Engineer: The target is a response regulator from Alphaproteobacteria: MQKKILIVEDNALNLRLFNDLLAAEGYDTVTSNGEGDIAGLARTTRPDLIVMDMRLAQNDGLETTRRIKRDETTRAIPVIAITGCAMAGDEERIMATGCADYLTKPVTLQGFLSSVRRHMH
The starting nanobody, numbered sequentially, is: QVKLQQSGGGLVQPGGSLRLSCAASESISPLSLLGWYRQAPGNQRELVATIFLVGSPKYADSVKGRFTISRDNAKNTVYLQMNNLEPGDTAVYYCNLLKFGRELVPEDYWGQGTQVTVSS

Modelled complex:
Amino acid sequence: MQKKILIVEDNALNLRLFNDLLAAEGYDTVTSNGEGDIAGLARTTRPDLIVMDMRLAQNDGLETTRRIKRDETTRAIPVIAITGCAMAGDEERIMATGCADYLTKPVTLQGFLSSVRRHMH
Amino acid sequence: QVKLQQSGGGLVQPGGSLRLSCAASESISPLSLLGWYRQAPGNQRELVATIFLVGSPKYADSVKGRFTISRDNAKNTVYLQMNNLEPGDTAVYYCNLLKFGRELVPEDYWGQGTQVTVSS
Repeated sequence: MQKKILIVEDNALNLRLFNDLLAAEGYDTVTSNGEGDIAGLARTTRPDLIVMDMRLAQNDGLETTRRIKRDETTRAIPVIAITGCAMAGDEERIMATGCADYLTKPVTLQGFLSSVRRHMH
Repeated sequence: QVKLQQSGGGLVQPGGSLRLSCAASESISPLSLLGWYRQAPGNQRELVATIFLVGSPKYADSVKGRFTISRDNAKNTVYLQMNNLEPGDTAVYYCNLLKFGRELVPEDYWGQGTQVTVSS
């Protein structure tokens, strides 16, 4: 059974890159530009992992992650956070939402793929 | 910077075949993603096929089994072989290069587009 990844990113070029990399690695992918009910999308598509860019123009990535982790149907899904922020306390805030991992921008190819593989089983 | 020069295309009857070519103006990194997209009038541009240097090709469901993407690294060229063409394949086809390095900071390059028309 092919594993499914939900990718949430509001930059269209970054979204294409993440999607195409993960599809090339053999994953089934669902994309979101960060608009609308992202937690609802996680419920309906039931991904095996979520890649969440925390800096979304329309929604708060941290709060979205909290909603996913509070919902019985989605809380078990690992979330990898992607963040541009490296300030003191940011790791603690991000991990407190229940994320499995976080990656700081700029994200390396190897770092991105390694994190996905590590948390996919 | 990188220029993508497309060739091929044209008018064909249903069931026919065409081959599209896209030549890059400079050597293409192994970490680049090449692809073909298409846009029919009034529609959004949609993915047709993509290929990494070392990965398996990926295809839109609507073209699986009929279209084949390939690349010739020595010529910096990507190809789309289109077989058993249908009227629904009528569109402007665009070559795309998504260039990135060790860090995932993509640069996006598009060819000029070529018209493919399948007569009804």

Analyst: All structures here are modeled, so every effect on binding is a prediction, not a measurement.

Engineer: What is the expected effect of K58R/L104F on binding?

Analyst: It is expected to diminish binding sharply. Binder K58, in CDR2, hydrogen-bonds to the target's A23 backbone. L104, in CDR3, nestles among target L17, F18, L21, V107, T108, L109 and F112. The candidate has no reliable placement; phenylalanine may crowd that pocket, but either swap could be responsible.

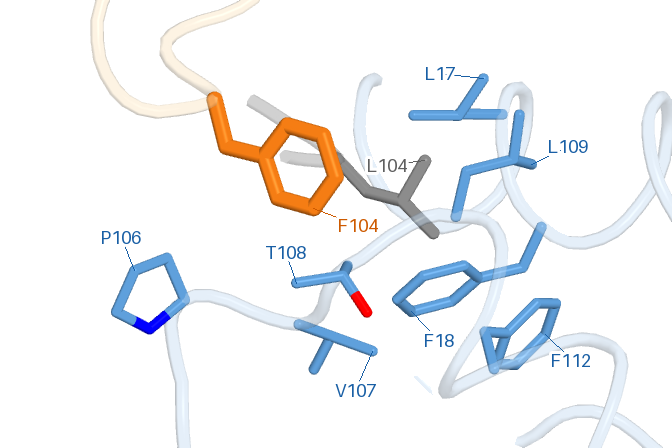
L104F overlaid on the earlier pose near target L17, F18 and F112, with the old side chain gray, the new one orange and target residues blue. These views use one predicted model apiece and draw its polar contacts as dashes; a bond that most other predictions lack is treated as absent in the text.

Engineer: What affinity change is expected for L98E/L104F?

Analyst: A large decrease, with no dependable pose. Besides repeating L104F, it puts a charge at CDR3 position 98, where leucine lies against target L13, R16 and L17. Burying a carboxylate beside leucines is probably costly.

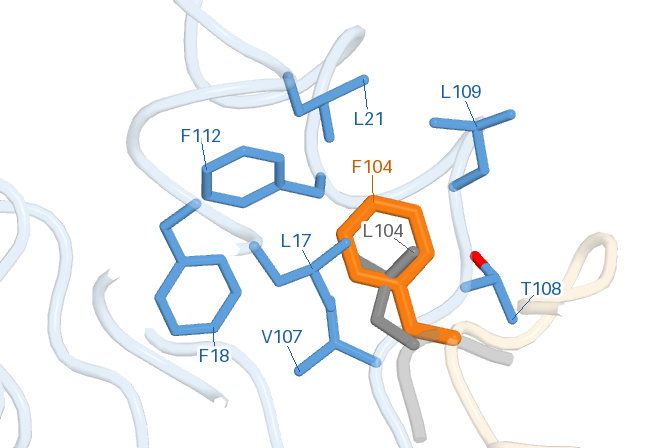
L104F beside target L17, F18, L21 and F112.

Engineer: Should R102V/L104I be avoided?

Analyst: Yes, predicted binding drops steeply, and the pose is uncertain. Binder R102 and L104 make backbone hydrogen bonds with target L109 and V107, respectively. Valine and isoleucine both branch next to the backbone, which might disturb that pairing or the pocket fit.

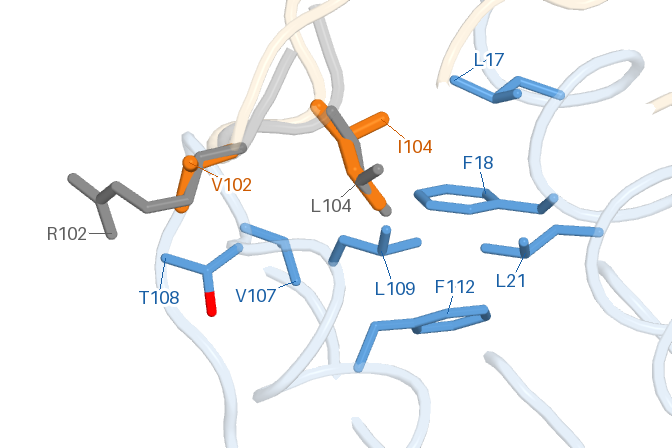
R102V/L104I near target L17, V107 and L109.

Engineer: I need a binder at least as good as the working design. Does N96Y/L98F clear that bar?

Analyst: No, it is predicted to fall far short, and it docks differently. In CDR3, N96 originally hydrogen-bonds to target R16. Y96 instead bonds to the target's L109 backbone, while F98 leaves L13, R16 and L17 for L109 and L113. The rings may not fit the original arrangement.

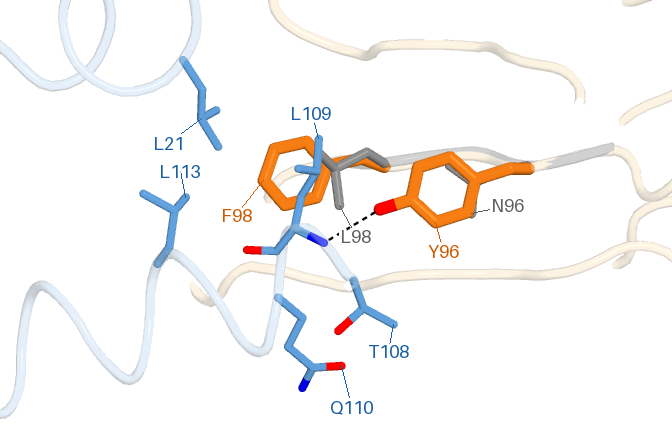
N96Y/L98F near target L109 and L113, with the old binder overlaid on the new pose.

Engineer: How is L98E/V105M expected to affect binding?

Analyst: It should weaken it greatly in the model, which finds no clear placement. Binder V105 only grazes the target's P106, so I suspect the glutamate, again replacing leucine beside target L13 and L17.

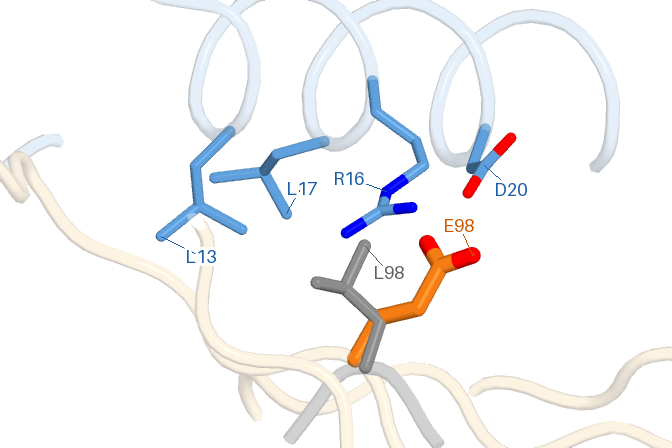
L98E beside target L13, R16, L17 and D20.

Engineer: What happens to predicted affinity with F52R/P106Y?

Analyst: It falls a long way, and no pose is convincing. Binder F52, in CDR2, covers target D20, L21 and A24, while the binder's own P106, in CDR3, rests on target L13 and L17. A charge at 52 or a bulky ring at 106 could spoil those snug contacts.

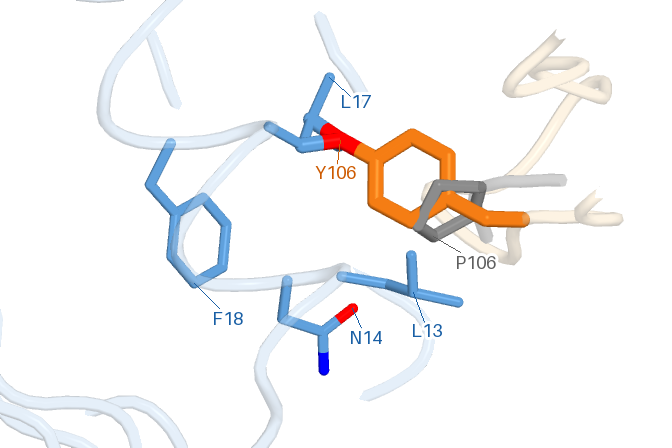
Binder P106Y near target L13, N14 and L17.

Engineer: Should I avoid P106W/D108Q?

Analyst: Yes, modeled binding is far weaker, with the docking unresolved. Binder D108, in CDR3, touches target L13 and forms a salt bridge with R16, which neutral glutamine cannot do. Tryptophan also removes the proline's backbone constraint.

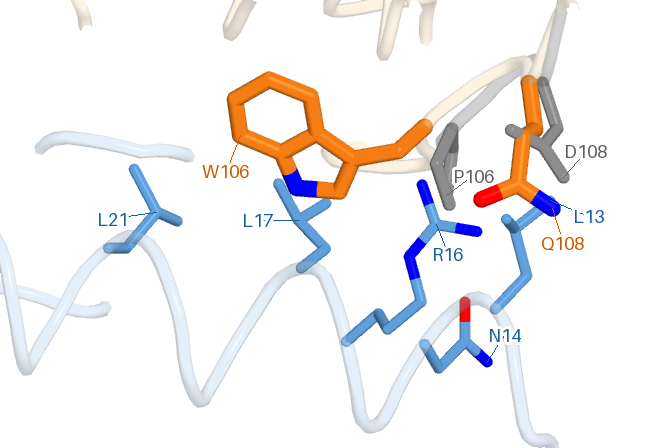
Binder P106W/D108Q overlaid on the earlier pose near target L13, R16 and L17.

Engineer: Does F52K/L104H at least match the working design?

Analyst: No, it is predicted to be much worse, and has no trustworthy pose. Both outgoing residues contact target L21. Lysine and histidine are more polar and plausibly suit that greasy surface poorly.

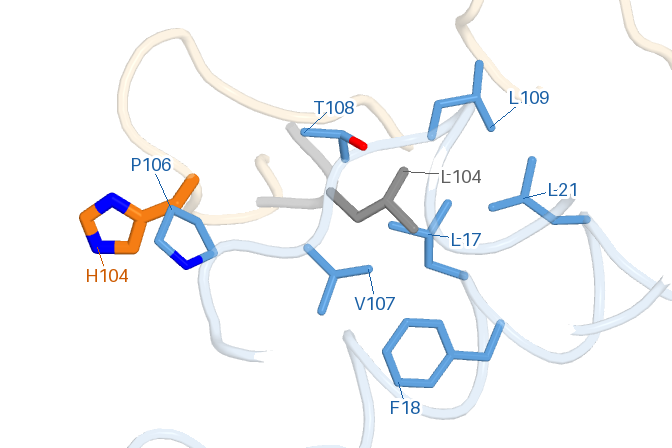
L104H overlaid on the earlier pose near target L17, F18 and L21.

Engineer: What effect is expected from K58R/E103V?

Analyst: Enhanced binding, making this the working design. R58 gives up the hydrogen bond to target A23 but stays against it and gains a salt bridge with D20. In CDR3, V103 touches target P106 as glutamate did, with a nonpolar side chain that may suit proline better. Either swap could supply the gain. Since arginine is tolerated here, L104F looks the likelier problem in the first candidate.

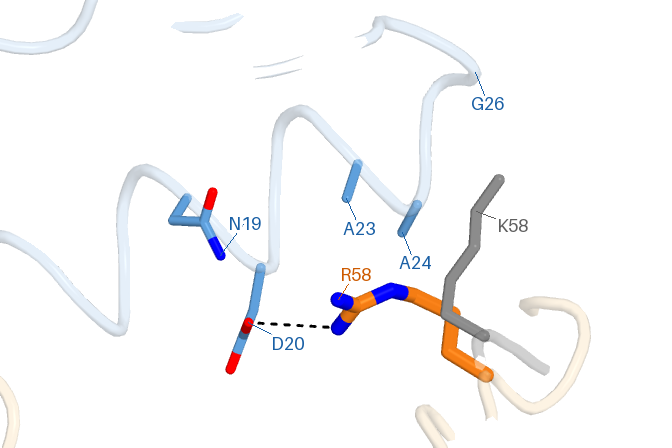
K58R beside target D20, A23 and A24.

Engineer: What is the predicted affinity change for P30N/P106E?

Analyst: A large decrease, without a settled pose. Binder P30, in CDR1, has no consistent target contact, whereas glutamate at 106 would bring charge against target L13 and L17. Losing either proline could also loosen its loop.

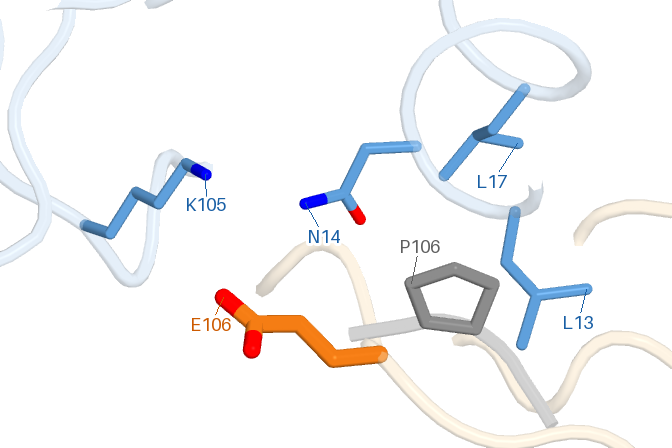
Binder P106E near target L13, N14 and L17.

Engineer: Is P106L alone a swap to avoid?

Analyst: Yes, predicted binding collapses, and the binder cannot be placed reliably. This isolates the position: even a hydrophobic replacement fails against target L13 and L17. I infer that proline's compact ring, or the shape it imposes on CDR3, is what matters.

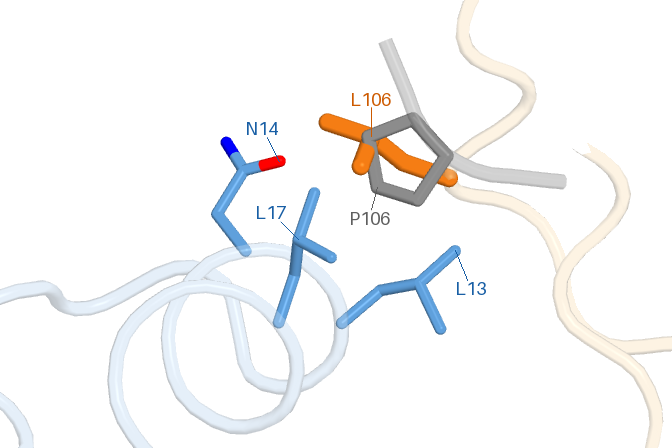
Binder P106L overlaid on the earlier pose near target L13, N14 and L17.

Engineer: Does L104Y/D108E hold up against the working design?

Analyst: No, it falls far below in the predictions, with no credible pose. Glutamate keeps the charge facing target R16 but lengthens the side chain. Tyrosine brings bulk and a hydroxyl to the pocket by target F18, which seems to favor leucine's shape.

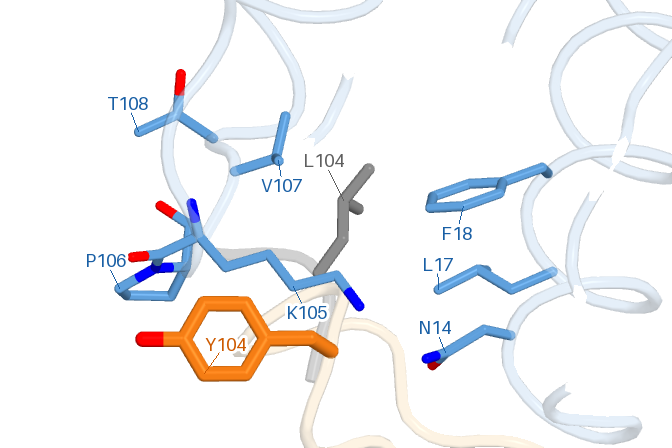
L104Y overlaid on the earlier pose near target L17, F18 and V107.

Engineer: What should I expect from L98F/D108E?

Analyst: Greatly diminished binding in the model, although the local contacts survive. L98 now touches target L13 and L17; F98 keeps those and adds R16. E108 retains the L13 contact and R16 salt bridge. However, binder L104 loses target F18. The larger residues may shift CDR3, but the contacts don't fully explain so large a drop.

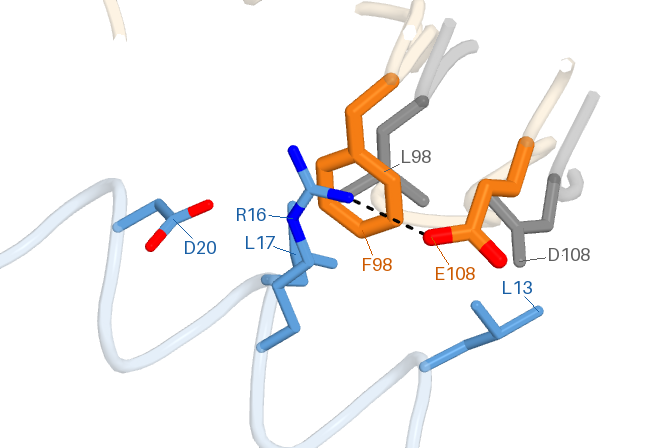
L98F/D108E beside target L13, R16 and L17.

Engineer: Which way is affinity expected to move with V103L/P106T?

Analyst: Far down, with the placement in doubt. Leucine enlarges the side chain facing target P106. Threonine removes the binder's proline beside target L13 and L17, the likelier cause given the P106L result.

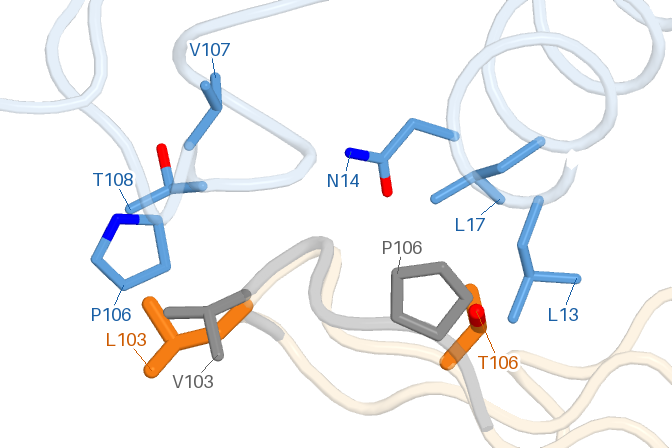
Binder V103L/P106T near target L13, L17 and P106.

Engineer: Should F52Y be avoided?

Analyst: No, it boosts predicted binding and joins the working design. Phenylalanine touches target D20, L21 and A24, while tyrosine keeps only L21. The aromatic ring remains and its hydroxyl may suit a partly exposed site, but the contacts don't explain the gain.

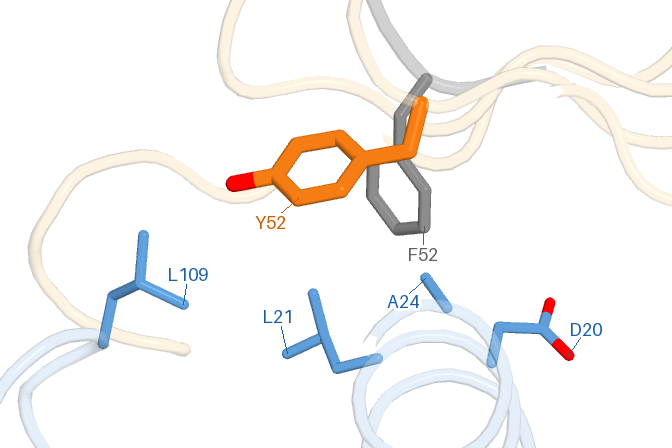
F52Y near target D20, L21 and A24.

Engineer: Does L98H/P106E clear the bar now?

Analyst: No, it is predicted to miss widely, with no well-defined pose. Binder L98 and P106 both lean on target L13 and L17, and the proline now also reaches N14. Histidine and glutamate probably cover those leucines poorly.

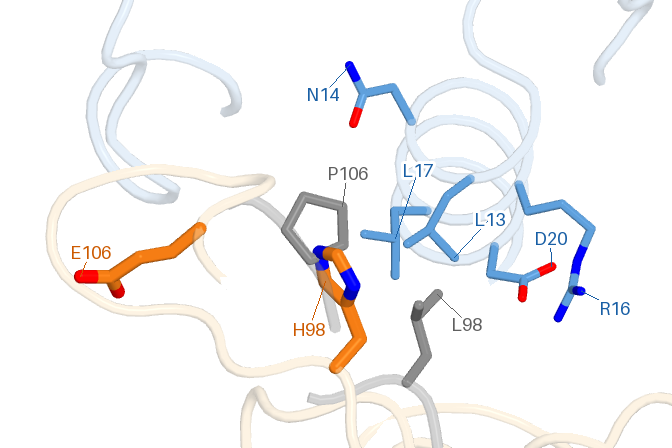
Binder L98H/P106E near target L13, N14 and L17.

Engineer: What is the expected effect of L31F/L33I?

Analyst: Stronger binding, so both CDR1 swaps are carried forward. Binder L31 only brushes target L109, whereas the larger F31 settles against it. I33 keeps leucine's contacts with target D20 and L21. Elsewhere, target R16 regains a hydrogen bond from framework Y37 and contact with binder L98. Fuller hydrophobic coverage may help, but neither swap is isolated.

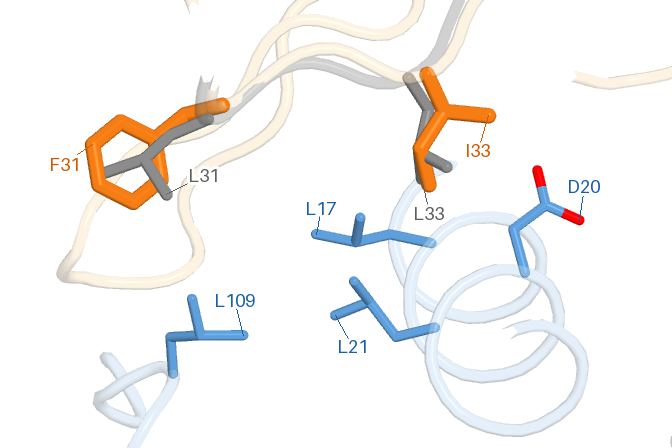
L31F/L33I near target D20, L21 and L109.

Engineer: Which design is best overall?

Analyst: The one carrying L31F/L33I/F52Y/K58R/E103V, predicted to bind far better than the start, with a confidently modeled interface: QVKLQQSGGGLVQPGGSLRLSCAASESISPFSILGWYRQAPGNQRELVATIYLVGSPRYADSVKGRFTISRDNAKNTVYLQMNNLEPGDTAVYYCNLLKFGRVLVPEDYWGQGTQVTVSS

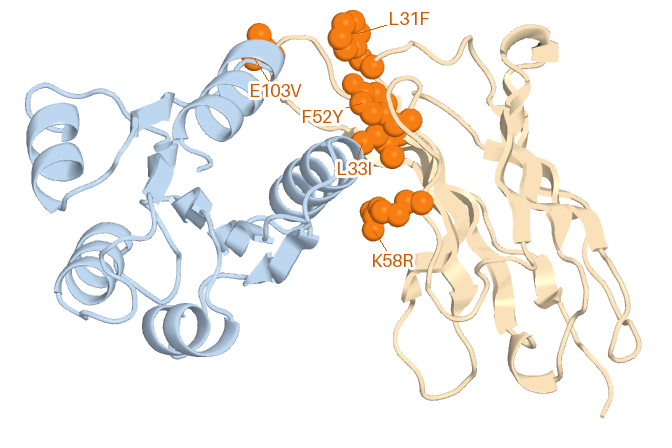
The final complex, with the target pale blue, the binder pale orange and side chains that differ from the start as orange spheres.

Engineer: What does this target want from a binder?

Analyst: The predictions favor close-fitting nonpolar side chains over its helical leucines. Binder L104 fills the pocket around target L17, F18, L21 and F112. Binder L98 and P106 cover L13 and L17, and binder F100 spans L17 and L21. The backbones of binder 102 and 104 pair with target L109 and V107.

For the target's charges, the models favor binder D108, N96 and Y37 around R16, and arginine at 58 facing D20. The predicted gains come around this core: tyrosine at 52 by itself, R58 together with valine at 103, and phenylalanine at 31 together with isoleucine at 33.

The predictions argue most directly against replacing the binder's P106. They also discourage replacing L98, L104 or D108, or putting a positive charge at 52, though those swaps appear only in pairs, so their individual costs remain uncertain.